The site on this target, UDP-glucose 4-epimerase, poses a mixed chemical problem. Aromatic rings and prolines lie beside acidic side chains and exposed loop backbone, so a binder must cover greasy surface without stranding polar groups away from water.

The target sequence is: METDDTTTPPRGVLAAAPGLPGETNSRVALTQPALDLLRRLRGQHGPLMFHQSGGCCDGSSPMCYPAGDFITSEADVLLGVFDLDGEALEFWMSREQFEYWKHTHLTVDVVTGRGSGFSVEAPEGKRFLIRSRLMGS

The starting binder, a nanobody, is: EVQLVESGGRLVRTGGSLRLSCAASGSTFSKLNMGWFRQAPGKEREVVALISPGRLFIWHADFVKGRFTISRDNAKNTVYLQMNSLKPEDTAVYYCAAHDPRTYPDYWGQGTQVTVSS

Folding the sequences together gives this model.
């Protein structure tokens, strides 16, 4: 049955494999709209990545880049890796933000509207958006 | 902190060409998303072109596609806008803007005036 109770906020349809050592639980997921947008953007730009470095978790927007366009360092943590139709899509977070939000599960959603304008999805009039919840509750 | 200084705006005839430059200082330029925006009198500011830190994402608005080209030189901390086949409707103040994914808000230059005469 594909029909489930929808009185709760949208839930992730694809969970990332954990990126942090020793962890078995996923920390980040994609909604169906996010997955669909990523497939389209991947066709346009090649392999993709996310980086979340600022803002509050709920309602904030990660940057989406072609893979390799943003260079990560020891100041970043790999929160998870999505399997996007057989290709890895890495989700990175700055270490500073991770220390603040390390108890939070993230779900990447998509909304229509004007974002900052610099992310690869912005020309389509879309922005990625974080939905968050406390982990282990 | 990032400071952006645009240059190269001037009066030019229809059909002419012009190159705008934007020098960045005060931060790691190679990590910045860069863009050109413009605002004509009485109109809202609009995005003209965008370029990502690694140049893997380059985008131009439809109204300038084929005529304008954004580029960057990370060694010189400079972003450029090459403007060809200029039209009177291109007359505007052109702004350089930068997005550092680690900070908020975005950075803006003071603008450079481009005027295209008939």
């Amino acid at each position: 049955m594909e029909t489930d109770d929808t009185t709760t906020p949208p839930r992730g349809v694809l969970a990332a494999a954990p990126g942090l050592p020793g962890e078995t639980n996923s920390r980040v997921a994609l909604t169906q709209p996010a997955l669909d947008l990523l497939r389209r953007l991947r066709g346009q730009h090649g392999p993709l990545m996310f980086h979340q470095s600022g803002g509050c978790c709920d309602g904030s927007s990660p940057m989406c880049y072609p893979a390799g366009d943003f260079i990560t360092s020891e100041a970043d943590v790999l929160l998870g890796v999505f399997d996007l139709d057989g290709e890895a899509l890495e989700f990175w977070m700055s270490r500073e933000q991770f220390e603040y939000w390390k108890h939070t599960h993230l779900t990447v959603d998509v909304v229509t509207g004007r974002g900052s304008g610099f992310s690869v999805e912005a020309p389509e009039g879309k922005r990625f958006l974080i939905r968050s919840r406390l982990m282990g509750s | 902190e990032v400071q952006l200084v645009e240059s190269g705006g001037r009066l030019v005839r229809t059909g002419g060409s012009l190159r705008l430059s934007c020098a960045a200082s005060g931060s790691t330029f190679s990590k910045l998303n860069m863009g050109w925006f413009r605002q004509a009198p009485g109109k809202e500011r609009e995005v003209v072109a965008l370029i990502s830190p690694g140049r893997l994402f380059i985008w131009h608005a439809d109204f300038v596609k084929g005529r304008f080209t954004i580029s960057r030189d990370n060694a010189k901390n400079t972003v450029y806008l090459q403007m060809n086949s200029l039209k009177p409707e291109d007359t505007a103040v052109y702004y350089c803007a930068a997005h550092d994914p680690r900070t908020y808000p975005d950075y803006w230059g003071q603008g450079t005036q481009v005027t295209v005469s008939s």

Residues are numbered sequentially along each chain, not by an antibody scheme, and CDR1 to CDR3 are the nanobody's binding loops. All structures and binding effects here are computed estimates that only experiments could confirm.

What happens when Tyr104 to Glu and Pro105 to Tyr are made together in CDR3, where neither original residue steadily touches the target? The pair ranks worse than the start, which remains the running best. No reliable pose emerges to explain why, though losing the proline may loosen the loop.

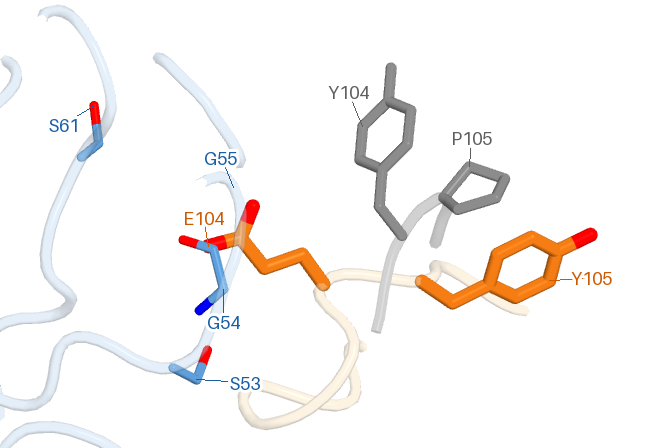
Tyr104 to Glu and Pro105 to Tyr, with old side chains gray, new ones orange, and target Ser53, Gly54, Gly55 and Ser61 blue. These views use one predicted model apiece and draw its polar contacts as dashes; the text follows the consensus of the predictions, so the two can differ.

Leu56 in CDR2 rests against target Pro66 and Asp69, so how does Leu56 to Phe fare? It ranks far worse, and the binder cannot be placed with confidence. The ring may be too bulky for this spot.

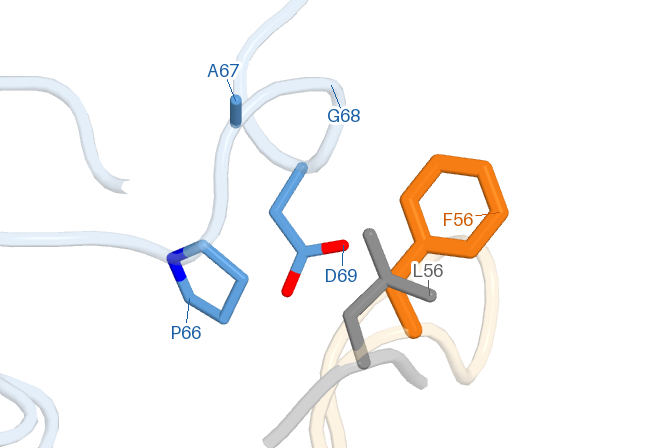
Leu56 to Phe beside target Pro66 through Asp69.

Also in CDR2, Pro53 meets target Tyr65, while Phe57 covers target His45, Pro66, Val120 and Pro123. What comes of Pro53 to Val with Phe57 to Leu? This step ranks far worse and leaves the pose uncertain. Leucine may not span the patch that the ring covered, but either swap could be responsible.

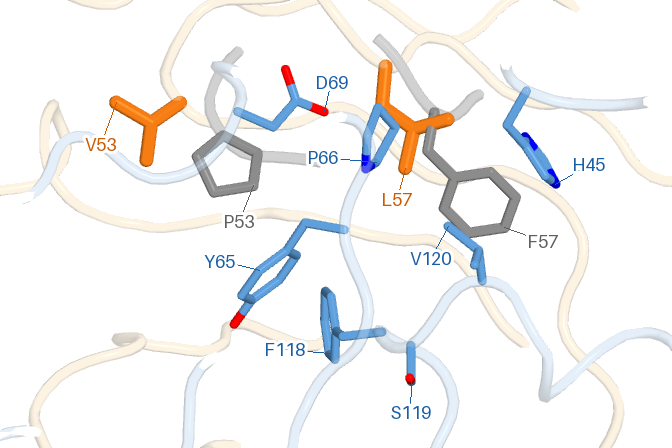
Pro53 to Val and Phe57 to Leu with target His45, Tyr65, Pro66 and Val120.

How about Leu56 to Val, again at the contact with target Pro66 and Asp69? The design ranks far worse, with no dependable pose. Valine is shorter and branches nearer the backbone. Taken with phenylalanine, it suggests that leucine's shape matters beyond its greasiness.

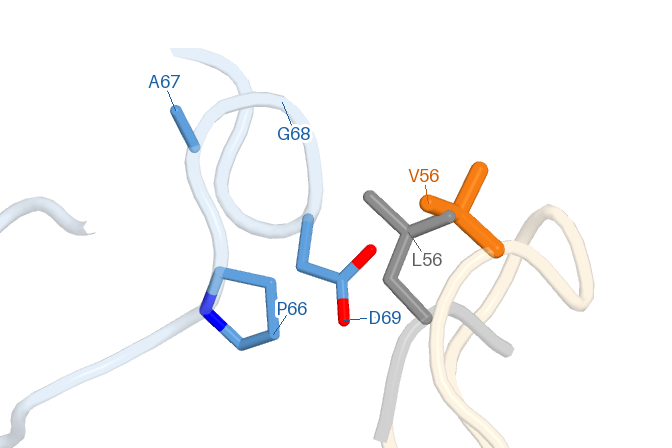
Leu56 to Val beside target Pro66 through Asp69.

What does Pro53 to Ala do, removing the ring that lies against target Tyr65? The ranking is about the same, and the swap is not kept. Alanine just grazes target Asp69. A hydrogen bond to target Tyr65 passes from binder Asn33 to His99, among other shifts, so gains and losses may cancel.

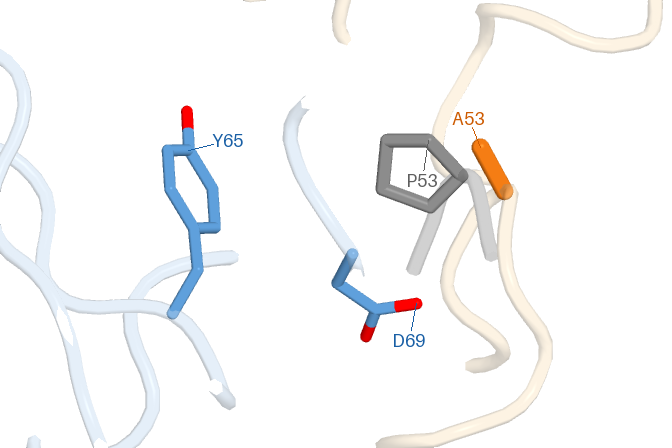
Pro53 to Ala with target Tyr65 and Asp69.

Gly35 in CDR1 lightly brushes target Phe118. What if Gly35 to Tyr is paired with Leu56 to Asn, beside target Pro66 and Asp69? Together they rank far worse, and no clear pose results. Tyrosine could crowd target Phe118, or asparagine could forfeit leucine's nonpolar fit.

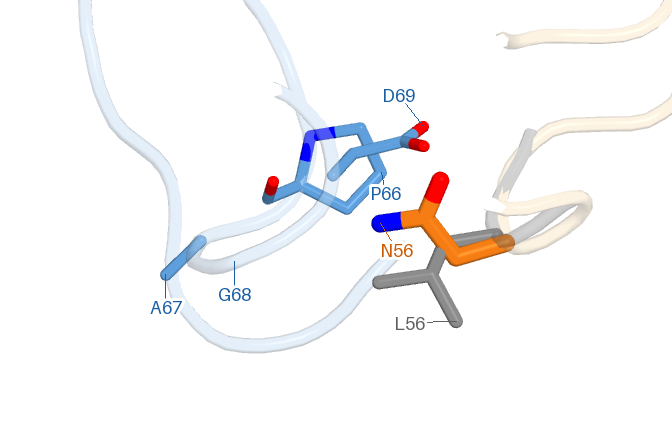
Leu56 to Asn, laid onto the earlier pose, near target Pro66 through Asp69.

In CDR3, Pro101 touches target Phe70 and hydrogen-bonds through its backbone to target Ser53, while Tyr104 has no steady partner. What follows from Pro101 to Leu with Tyr104 to His? The design ranks far better and becomes the running best, carrying both swaps forward.

Leu101 lies against target Tyr65, Asp69 and Phe70, its backbone now bonding to Tyr65. His104 hydrogen-bonds to target His51 and Tyr65 and nestles against Gln52, Ser53 and Met63. Binder Asn33 also trades its bond with target Tyr65 for one to the backbone of Phe118. Leucine probably supplies nonpolar cover while the compact histidine satisfies polar groups, but their separate shares are unknown.

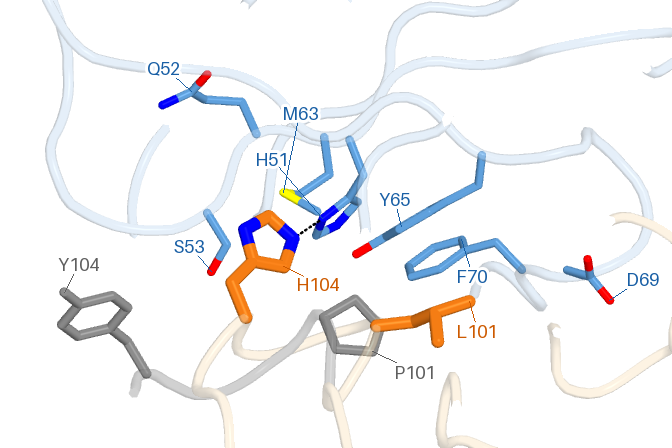
Pro101 to Leu and Tyr104 to His, with the old binder laid onto the new pose, among target His51, Ser53, Met63, Tyr65 and Phe70.

With Asn33 in CDR1 now both touching and bonding to target Phe118, what is the effect of Asn33 to Ile? It ranks far worse than the running best. Isoleucine contacts target Tyr65 and Phe118 without the hydrogen bond, while binder Ala97 loses target Phe118 and binder Leu101 loses target Asp69. A branched, greasy side chain may push its neighbours out of place.

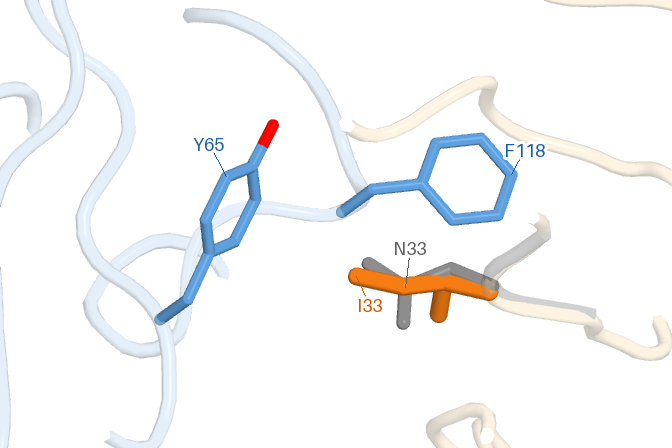
Asn33 to Ile with target Tyr65 and Phe118.

Binder Phe57 currently covers target His45, Pro66 and Val120, and Leu101 covers target Tyr65, Asp69 and Phe70. How do Phe57 to Val and Leu101 to Glu compare? They rank far worse and give no trustworthy pose. Valine offers less surface, and glutamate would bring negative charge near target Asp69, so both are plausible causes.

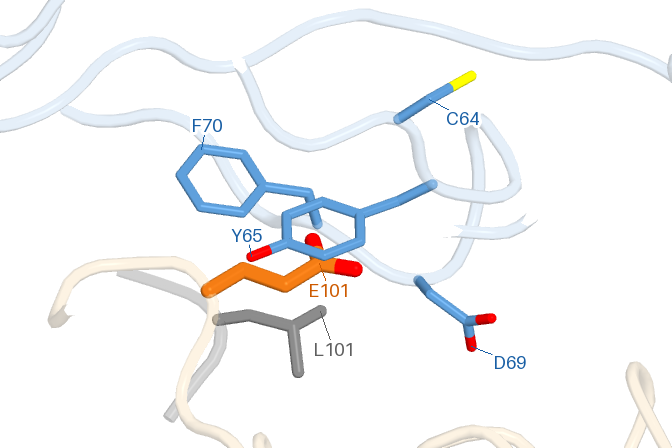
Leu101 to Glu, laid onto the earlier pose, near target Tyr65, Asp69 and Phe70.

His99 in CDR3 touches target Met63, Tyr65 and Phe118 and hydrogen-bonds to Tyr65. What about His99 to Tyr, plus Leu101 to Met at the neighbouring contact with target Tyr65 and Phe70? The result ranks far worse, its placement unresolved. Tyrosine may be too long for histidine's niche, or flexible methionine may fit less snugly than leucine.

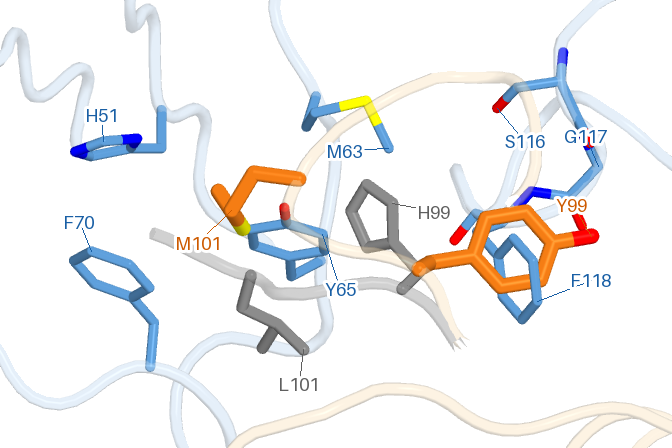
His99 to Tyr and Leu101 to Met, laid onto the earlier pose, with target Met63, Tyr65, Phe70 and Phe118.

In CDR2, Ser52 hydrogen-bonds to target Asp69, and Leu56 now leans on target Pro66, Gly68 and Asp69. Where do Ser52 to Ile and Leu56 to Met leave the design? It ranks far worse and lacks a convincing pose. Removing a hydroxyl partner from a carboxylate is likely costly, though losing leucine could also account for the drop.

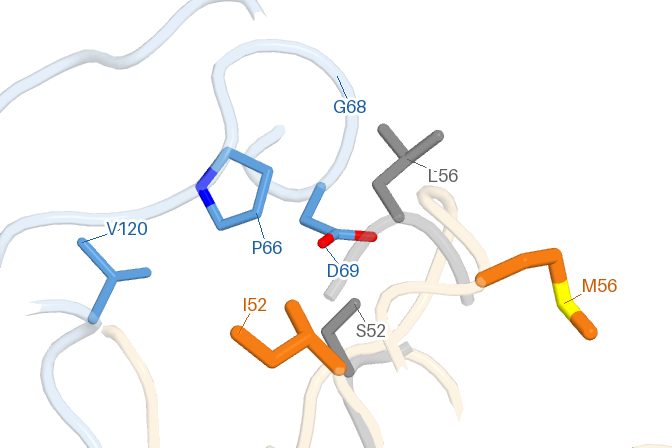
Ser52 to Ile and Leu56 to Met, laid onto the earlier pose, with target Pro66, Gly68 and Asp69.

Asp106 in CDR3 borders target Phe118, as does His99 with its bond to target Tyr65. What do His99 to Phe and Asp106 to Ile bring? This step ranks far worse, and its contacts cannot be read reliably. Phenylalanine cannot make histidine's hydrogen bond, and both replacements tried there are larger, which may matter alongside the lost charge at 106.

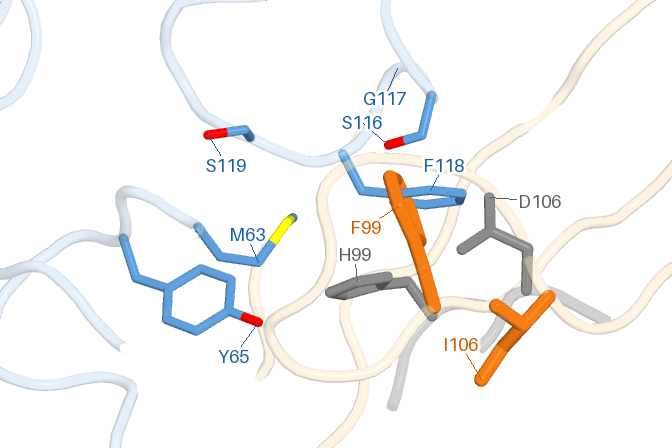
His99 to Phe and Asp106 to Ile, laid onto the earlier pose, with target Met63, Tyr65 and Phe118.

Trp59 in CDR2 sits on target Pro123, and Leu101 on target Tyr65, Asp69 and Phe70. How does the design respond to Trp59 to Tyr with Leu101 to Ile? Although both swaps are conservative, it ranks far worse. Tyr59 still reaches target Pro123, but Ile101 loses target Asp69, and binder Asn33 no longer bonds to target Phe118. Altered branching may contribute, yet these modest shifts hardly explain so large a fall.

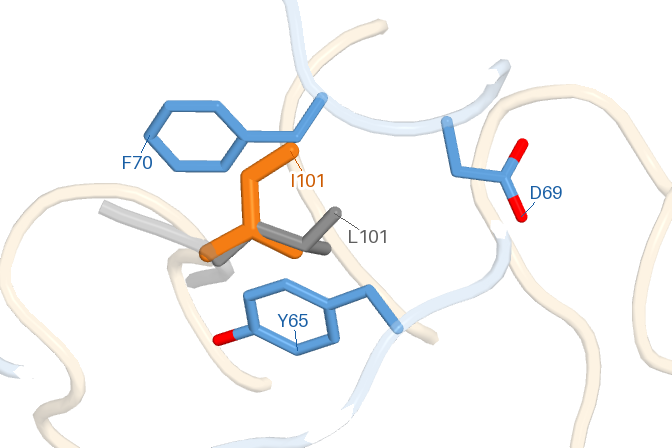
Leu101 to Ile with target Tyr65, Asp69 and Phe70.

Gly54 in CDR2 bonds to target Asp69 through its backbone, so what does Gly54 to Arg change? It ranks better and joins the running best. Arginine preserves that bond and adds one to the backbone of target Gly68. The added bond, perhaps helped by positive charge near the acidic Asp69, is the likely benefit.

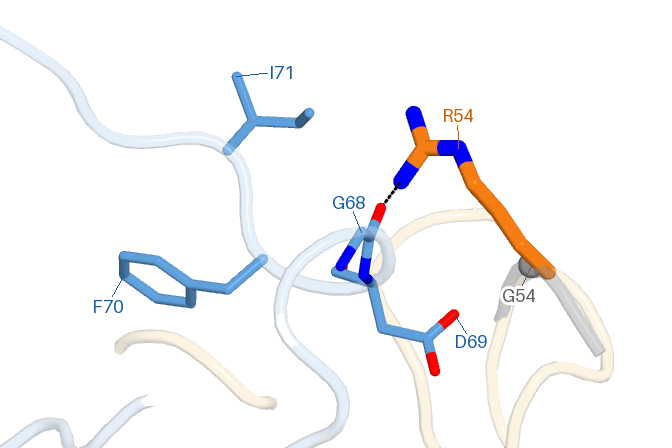
Gly54 to Arg beside target Gly68 through Ile71.

In CDR1, Leu32 makes no lasting target contact and Met34 only skims target Phe118. Do Leu32 to Tyr and Met34 to Ile matter? The pair ranks worse and is dropped. The contacts are unchanged and offer no explanation, so the cost may lie in the nanobody's own packing.

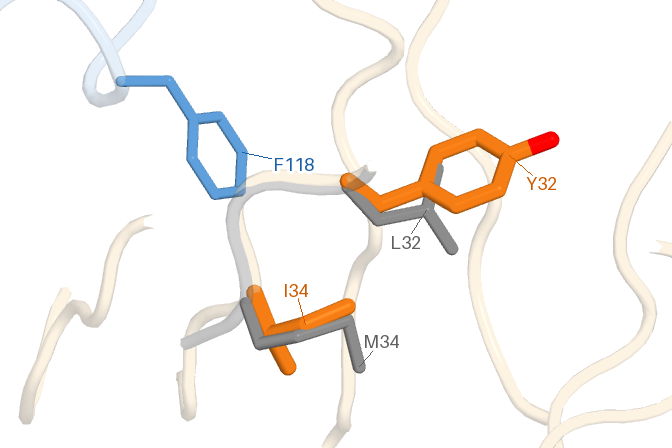
Leu32 to Tyr and Met34 to Ile with target Phe118.

What results from Asn33 to Ser with Pro105 to Glu, given that the asparagine bonds to the backbone of target Phe118 and the proline has no steady partner? The design ranks better, and both swaps are kept. Ser33 touches target Phe118 without the bond, Glu105 finds no regular contact, and binder His104 loses its packing against target His51 and its bond to Tyr65. These contacts do not explain the gain, and neither swap can be credited alone. They do suggest that isoleucine's trouble at 33 is bulk or greasiness more than the missing bond.

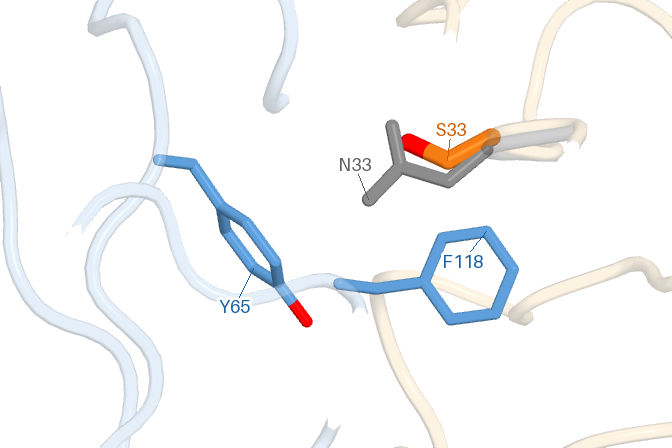
Asn33 to Ser with target Tyr65 and Phe118.

The overall best carries Asn33 to Ser, Gly54 to Arg, Pro101 to Leu, Tyr104 to His and Pro105 to Glu. It ranks far better than the start and has a confidently predicted interface.

Its sequence is: EVQLVESGGRLVRTGGSLRLSCAASGSTFSKLSMGWFRQAPGKEREVVALISPRRLFIWHADFVKGRFTISRDNAKNTVYLQMNSLKPEDTAVYYCAAHDLRTHEDYWGQGTQVTVSS

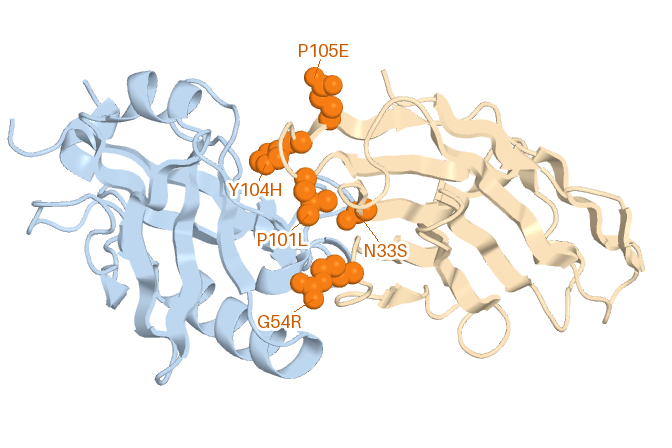
The whole final complex, with the target pale blue, the binder pale orange and the changed side chains as orange spheres.

For this target, the predictions favor closely fitted nonpolar side chains interleaved with hydrogen bonds. In CDR3, that means leucine at 101 over target Tyr65 and Phe70, and compact, polar histidines at 99 and 104 around target Met63. Binder Arg102, never varied, forms a salt bridge with target Asp76 in the final model.

In CDR2, they favor a hydroxyl at 52, arginine at 54 and leucine at 56 around target Asp69, with Phe57 and Trp59 covering the patch around target Pro123. Target Phe118 is surrounded by binder Phe37, Leu50, Ala97, His99 and Asp106, with a small polar residue preferred at 33.

The clearest things to avoid are reshaping Leu56 and putting isoleucine at 33. Paired swaps also caution, less directly, against shrinking Phe57, enlarging Gly35 or His99, and replacing Leu101, whether with an acid or a close nonpolar relative.